The surface of this putative bacterial transcriptional regulator posed a mixed chemical problem. Glycines left stretches of backbone exposed beside aromatic and proline rings, with acidic and basic side chains close by, so a partner had to cover nonpolar surface while accommodating polar groups. All structures and binding effects described here were inferred by computation, and none was observed experimentally.

Target sequence: MSKLKPTNPDFLNGVPELLVLQLLARTPMHGYELVRSIARATDTQLEFGEGCIYPILHRLEREGLLAGETVQAGKRTRIVYRVTAAGLQRLAQSTSAWEAVVASVNRVLQGGGDADTAMA

Starting binder, a 72-residue minibinder: SIAIYDSANFYFMYTGEPTAESLAYAARFRRIMERDDNGEASDEEIYEELRALFDEMEEYQRRQEARRRAAQ

Here is the predicted structure of the unmutated complex.
């Protein structure tokens, strides 16, 4: 018998990818460290589980936006992800799109959208 | 927090509704991650197993989407 926990709201569907690209652009890391880094960087306000993050890593790598690299960690090797040049371009595009969405929503929340200061 | 994670987040991200198949995918993912945590497989083995799992899940999601469209 299992219990299901709340999932992320639908309006956050693009947010995990944006955070993945941003954090890996700052610091290449293994997937489990990335999951922890997202929670830490957002002061635990956004927590995306391994089941959300690892599929994103897979997709971004398949698209050529991330590269997995072997790194020596003591006696073991680890696969560390880093952002490619194409990934940096995607990050810039995604950041701009996010900022436009935020600005648009804020205009409505502040009473914009039904007022027109350019009336003739 | 406005987001909570566990194996069910994985599930909701790809299927929308729990099914026997999607729960089996979540369990398989959990076992792979447990083996990784315990050092019971190389990173390359874990990487390949996750790739195969996610390829299968993406095919399952396409099949589920087609069923929803056919039911409209």
């Amino acid at each position: 018998m299992s219990k299901l926990k709340p999932t992320n709201p639908d309006f956050l569907n693009g947010v995990p990818e944006l955070l993945v690209l941003q954090l890996l652009a700052r610091t290449p890391m293994h997937g489990y460290e990335l999951v922890r880094s997202i929670a830490r960087a957002t002061d635990t306000q956004l927590e995306f589980g391994e089941g959300c993050i690892y599929p994103i890593l897979h997709r971004l790598e398949r698209e050529g936006l991330l590269a997995g690299e072997t790194v020596q960690a003591g006696k073991r090797t680890r696969i560390v992800y880093r952002v490619t040049a194409a990934g940096l371009q995607r990050l810039a595009q995604s950041t701009s799109a996010w900022e436009a969405v935020v600005a648009s929503v804020n205009r409505v929340l502040q009473g914009g959208g039904d007022a027109d200061t350019a009336m003739a | 927090s406005i987001a909570i994670y566990d194996s069910a987040n994985f599930y909701f991200m790809y299927t929308g509704e729990p099914t026997a198949e999607s729960l089996a995918y979540a369990a398989r993912f959990r076992r792979i991650m447990e083996r990784d945590d315990n050092g019971e497989a190389s990173d390359e083995e874990i990487y390949e197993e996750l790739r195969a799992l996610f390829d299968e899940m993406e095919e399952y999601q396409r099949r589920q989407e087609a069923r929803r469209r056919a039911a409209q």

Each design was built on, and compared with, the best one so far, termed the working design. Residues belong to the binder unless assigned to the target.

Design 1 combined S1H, D6E and E58R. S1 had no steady contact, D6 in helix 1 lay against target K5, and E58 in helix 3 formed a salt bridge with target R62. The changes compromised predicted affinity and were dropped. No reliable pose emerged. An arginine facing target R62 may have replaced attraction with repulsion, although its effect was not isolated.

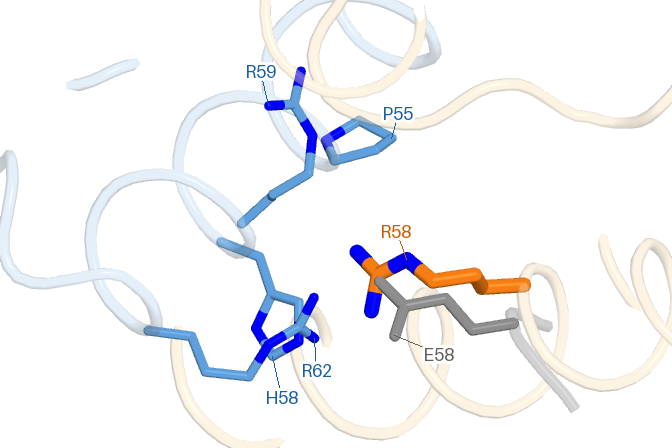
E58R overlaid on the earlier pose near target P55, H58, R59 and R62, with the old side chain gray, the new one orange and target residues blue. In every panel, a dashed line is a polar contact in that particular model; the text goes by what most predictions agree on, which may be fewer bonds.

Design 2 carried M13Q, at a helix 1 position without steady contact, and D55N, where the helix 3 aspartate hydrogen-bonded to target H58. With these introduced, predicted affinity rose, and this became the working design. N55 kept the hydrogen bond, suggesting that it required no charge, while Q13 had no steady partner. The binder shifted: I4 met target E47, Y47 met target Y81, and D43 exchanged a salt bridge with target R76 for a hydrogen bond to target H30.

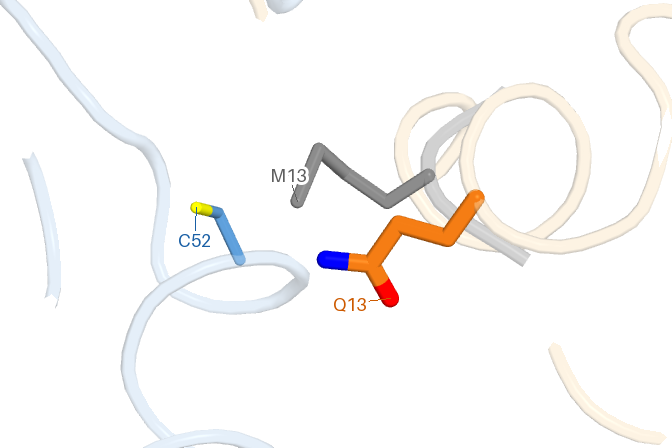
M13Q beside target C52.

Design 3 paired A8Q, at a noncontacting helix 1 position, with E58T, at the salt bridge to target R62. The pair was a large setback for predicted binding and was discarded. The binder could not be placed with confidence, plausibly because threonine lacks the charge and reach of glutamate.

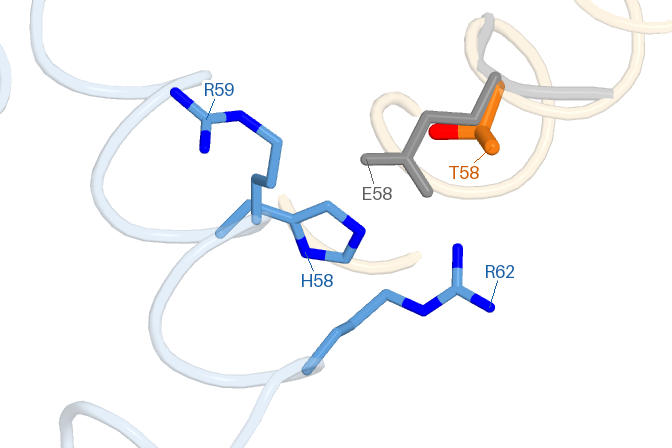
E58T overlaid on the earlier pose near target H58, R59 and R62.

Design 4 made S1H and R30F, where the terminal serine grazed target Q45 and the helix 2 arginine grazed target M1. Modelled binding deteriorated relative to the working design, which was retained. The pose was uncertain, and such faint contacts did not explain the loss.

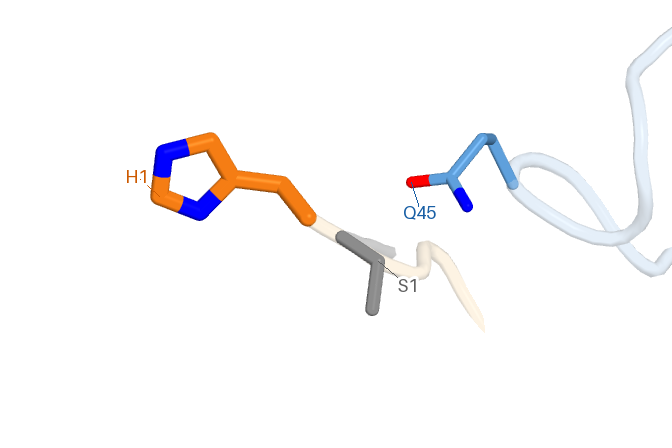
S1H beside target Q45.

Design 5 joined Y5F to E58H. Y5 in helix 1 brushed target L4, P6 and T7, and E58 paired with target R62. The changes severely compromised predicted affinity and were rejected. No dependable pose was found. Arginine, threonine and histidine at position 58 had now all accompanied losses, consistent with a need for an acid, though none was tested alone.

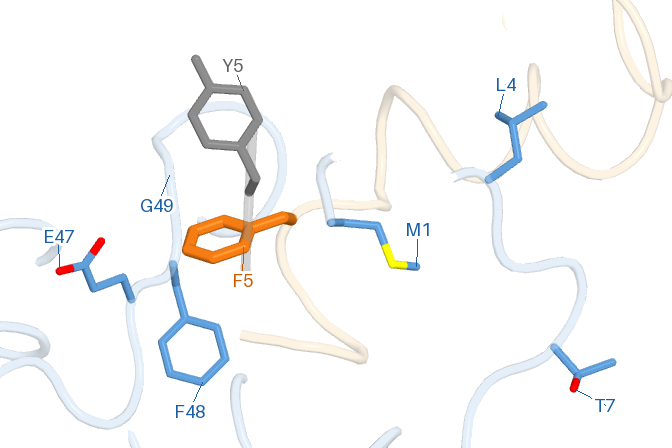
Y5F among target M1, L4, T7, E47, F48 and G49.

Design 6 introduced N9M and F12Y in helix 1 and A26Y in helix 2. Of the old residues, only F12 reached the target, lightly, at K3. Predicted affinity rose, and all three changes were carried forward. M9 rested against target C52, Y12 touched and hydrogen-bonded to target N13, and Y26 made no steady contact. In the shifted pose, I4 left target E47, while D6 settled against target G49 and gained hydrogen bonds to the backbone of target E50 and G51. Better seating of helix 1 probably contributed, but no single change could be credited.

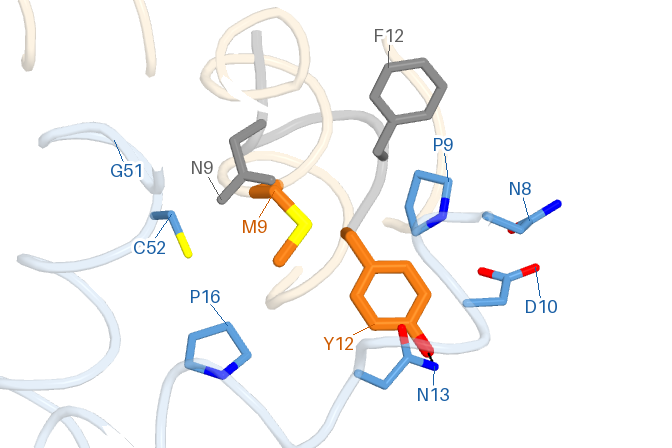
N9M and F12Y near target P9, N13, G51 and C52.

Design 7 tested A3L and D6N in helix 1. A3 skimmed target E47, whereas D6 lay against target G49 and G51 and hydrogen-bonded to the backbone of target E50, G51 and C52. The pair was a major setback for computed binding and was not kept. The pose was unresolved. A carboxylate can accept hydrogen bonds from successive backbone NH groups at the start of a helix, a role that asparagine would probably fill less well.

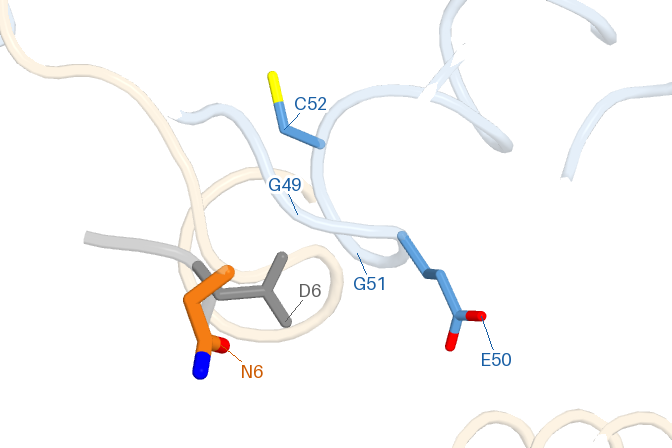
D6N overlaid on the earlier pose beside target G49, E50, G51 and C52.

Design 8 comprised I2Y and R51E. I2 in helix 1 leaned on target L46, and R51 in helix 3 lay at the edge of target H58. Predicted binding deteriorated sharply, leaving the working design unchanged. No trustworthy pose resulted; either the bulkier ring or the charge reversal near acidic target E61 might have been responsible.

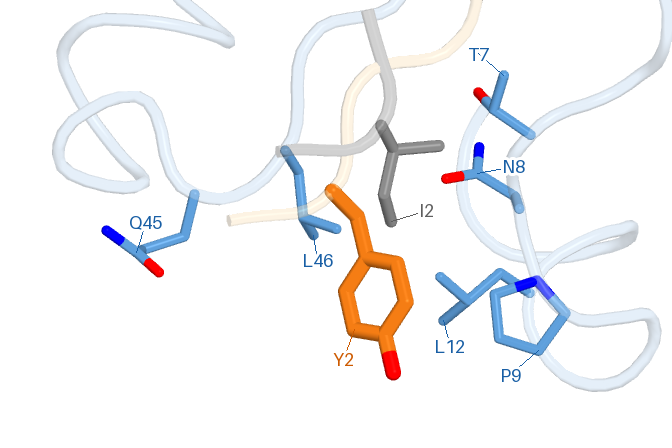
I2Y near target P9, L12, Q45 and L46.

Design 9 combined Y11A, at a noncontacting helix 1 position, with R51K, at the marginal contact with target H58. The changes boosted predicted affinity and were adopted. A11 remained out of contact, K51 preserved the positive charge and light touch, and E58 nestled against target R62. These small differences did not clearly explain the gain.

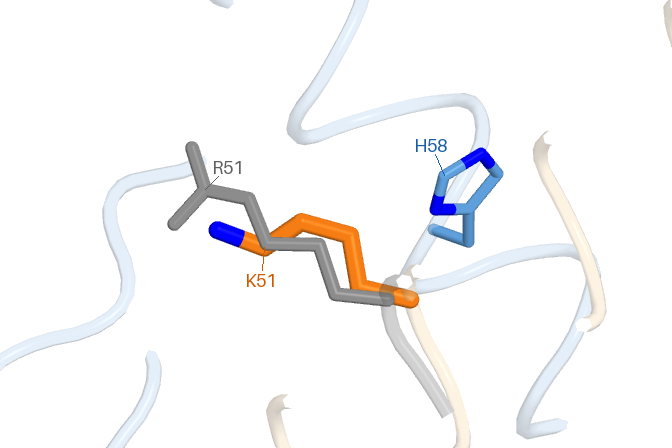
R51K beside target H58.

Design 10 carried E48R and M57A in helix 3, where neither old residue steadily touched the target. With these introduced, predicted affinity rose, giving a new working design. Neither new residue made steady contact, and packing loosened between Y14 and target P55 and between E58 and target R62. Any benefit was presumably indirect, perhaps through charge balance or helix stability.

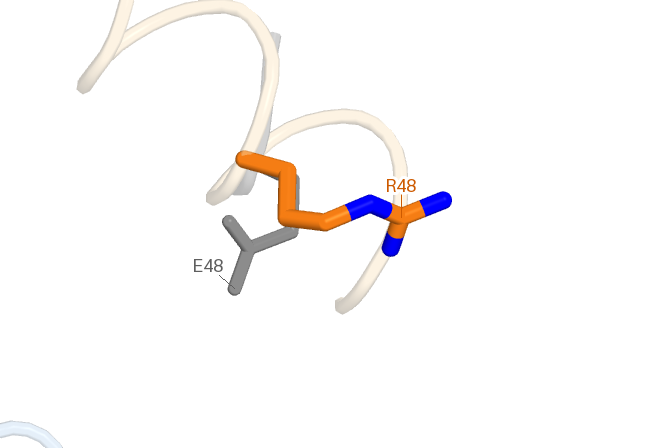
E48R, with no target residue near enough to be drawn.

Design 11 paired M9L with M33Y. M9 contacted target C52, and M33 in helix 2 contacted target Y54. The pair was a large setback for predicted binding and was set aside. Both contacts survived, with L9 also reaching target L12 and Y33 reaching target E50. However, D6 lost its hydrogen bond to the backbone of target E50 and sat near that residue's negative charge. The new shapes may have disturbed the aspartate's fit.

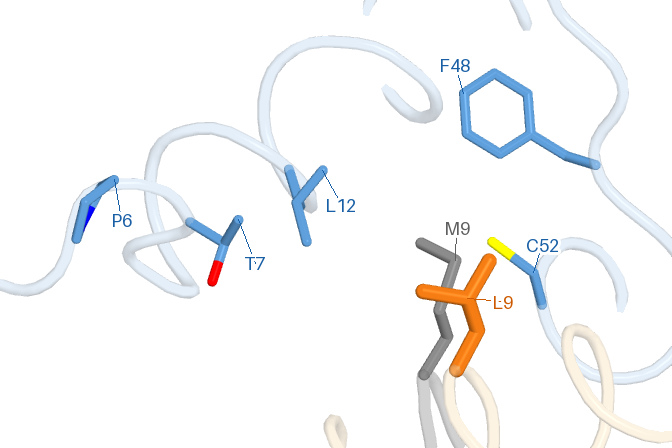
M9L among target P6, T7, L12, F48 and C52.

Design 12 made D6N and Y14H in helix 1. D6 bonded to the backbone of target E50 and G51, and Y14 grazed target P55. Modelled binding deteriorated greatly, and the working design stood. Neither new residue held a steady contact. The binder shifted, bringing Y5 against target P9 but separating M9 from target C52, F10 from target G51, and Q13 from the target C52 backbone, to which it had by then formed a hydrogen bond. As in design 7, loss of the carboxylate was a likely cause.

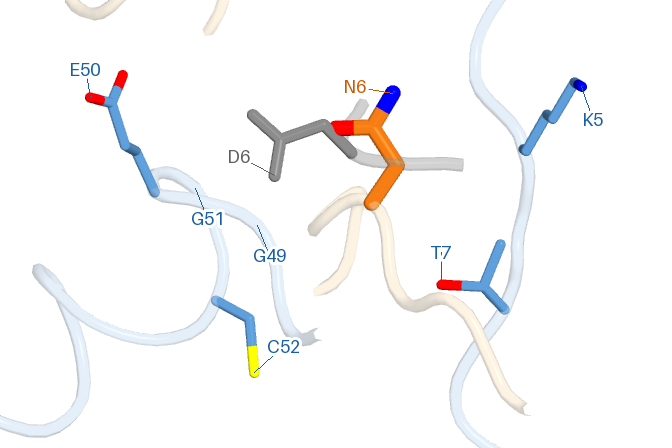
D6N near target K5, T7, G49, E50, G51 and C52.

Design 13 introduced F10N and F29N. F10 in helix 1 covered target G51 and P55, and F29 in helix 2 covered target E50, G51 and Y54. The changes strongly compromised predicted affinity and were dropped. No credible pose remained. Glycine lets a flat ring approach the backbone closely, and small polar amides probably could not replace that cover.

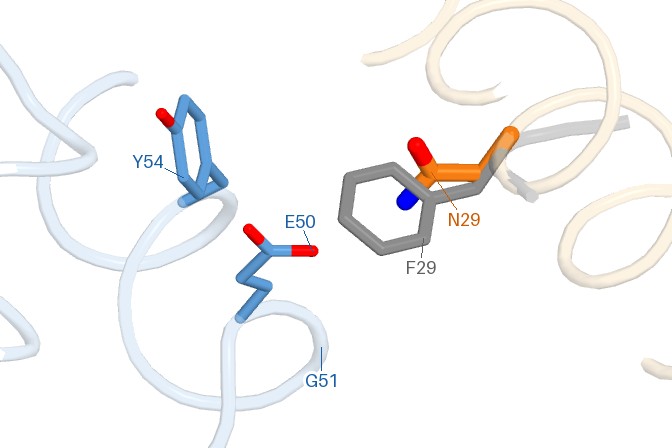
F29N overlaid on the earlier pose beside target E50, G51 and Y54.

Design 14 combined Y5F, M9I and Q13L. Y5 had no steady contact, M9 touched target C52, and Q13 bonded to that residue's backbone while resting on target P55. Predicted affinity fell steeply, and the changes were discarded. In a shifted pose, F5 met target N8 and F48, I9 met target G51 and C52, and L13 only brushed target N8. D6 left target G49, and K51 left target H58. The added nonpolar contacts apparently did not compensate for the displacement and the lost hydrogen bond.

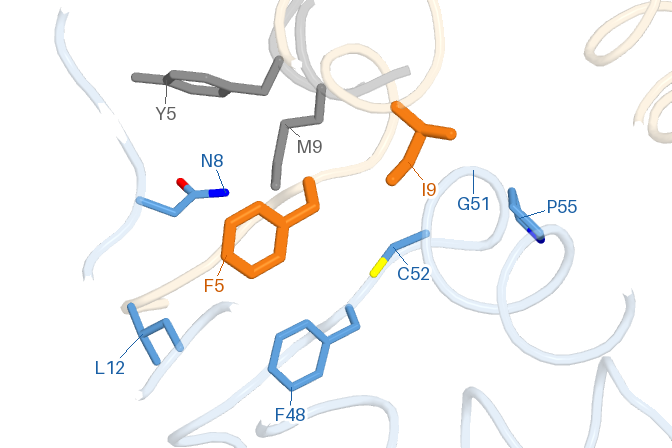
Y5F and M9I near target N8, F48, G51 and C52, with the old binder overlaid on the new pose.

Design 15 tested Q13V and R48E. Q13 engaged target C52 and P55, whereas R48 had no steady partner. The pair was a substantial setback for predicted binding and was rejected. V13 only skimmed target N13, E48 made no steady contact, and K51 lost its packing against target H58. Like leucine, valine has no side-chain hydrogen-bonding group, though undoing E48R may also have mattered.

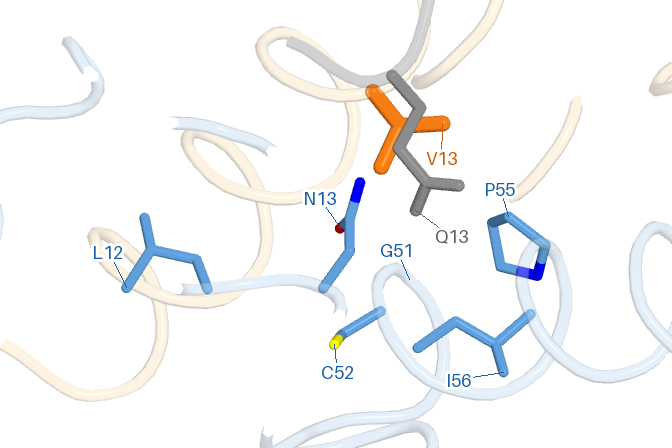
Q13V near target N13, G51, C52 and P55.

Design 16 carried M9A and Y14N, where M9 lay against target C52 and Y14 grazed target P55. Computed binding deteriorated markedly, and neither change was kept. A9 had no steady contact, and N14 brushed target N8, D10 and N13. The pose shifted, costing D6 its bond to the target E50 backbone, F10 its contact with target G51, and Q13 its bond to target C52. Leucine, isoleucine and alanine had each accompanied losses, suggesting that methionine's flexible reach suited position 9, though other changes were always present.

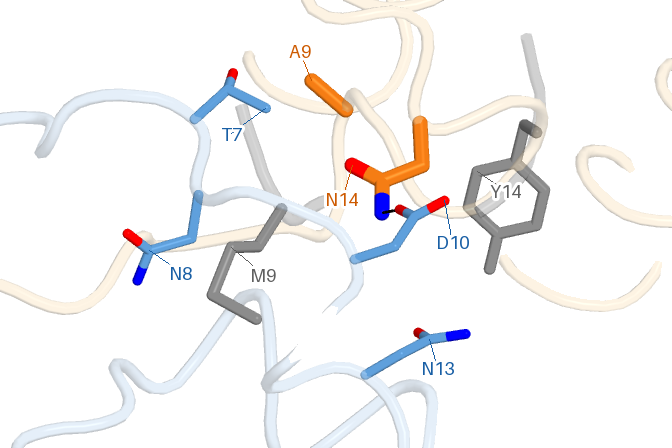
M9A and Y14N near target T7, N8, D10 and N13, with the old binder overlaid on the new pose.

Design 10 was the best overall, with a confidently modelled interface and far better predicted binding than the start. It carried N9M, Y11A, F12Y, M13Q, A26Y, E48R, R51K, D55N and M57A.

Final sequence: SIAIYDSAMFAYQYTGEPTAESLAYYARFRRIMERDDNGEASDEEIYRELKALFNEAEEYQRRQEARRRAAQ

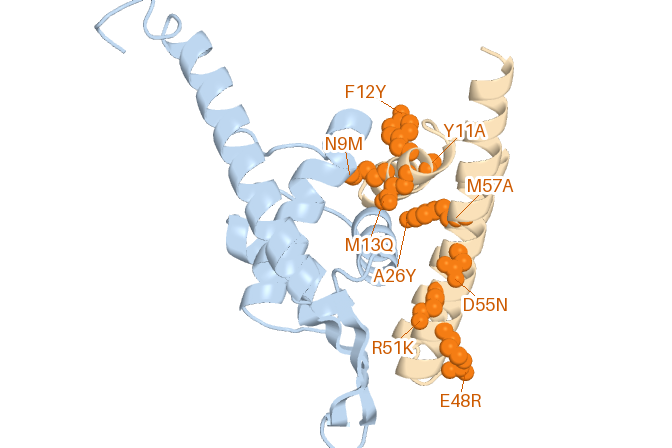
The final complex, with the target pale blue, the binder pale orange and side chains differing from the start as orange spheres.

Overall, the predictions favored a binder that met the exposed backbone of target G49 to C52 with aspartate at position 6, flexible methionine at 9 and hydrogen-bonding glutamine at 13. They favored nonpolar cover over target G51, Y54 and P55, supplied by F10, F29, M33, L50 and F54. Around this patch, the best model paired E58 with target R62, R30 with target E50, K51 and N55 with target H58, Y47 with target E61, D43 with target H30, and E44 with target T70. The predictions disfavored removing the acids at 6 or 58, making 10 and 29 small and polar, branching or shortening 9, and placing aliphatic residues at 13, even where new contacts formed. Because changes were always made in groups, each positional preference remained an inference.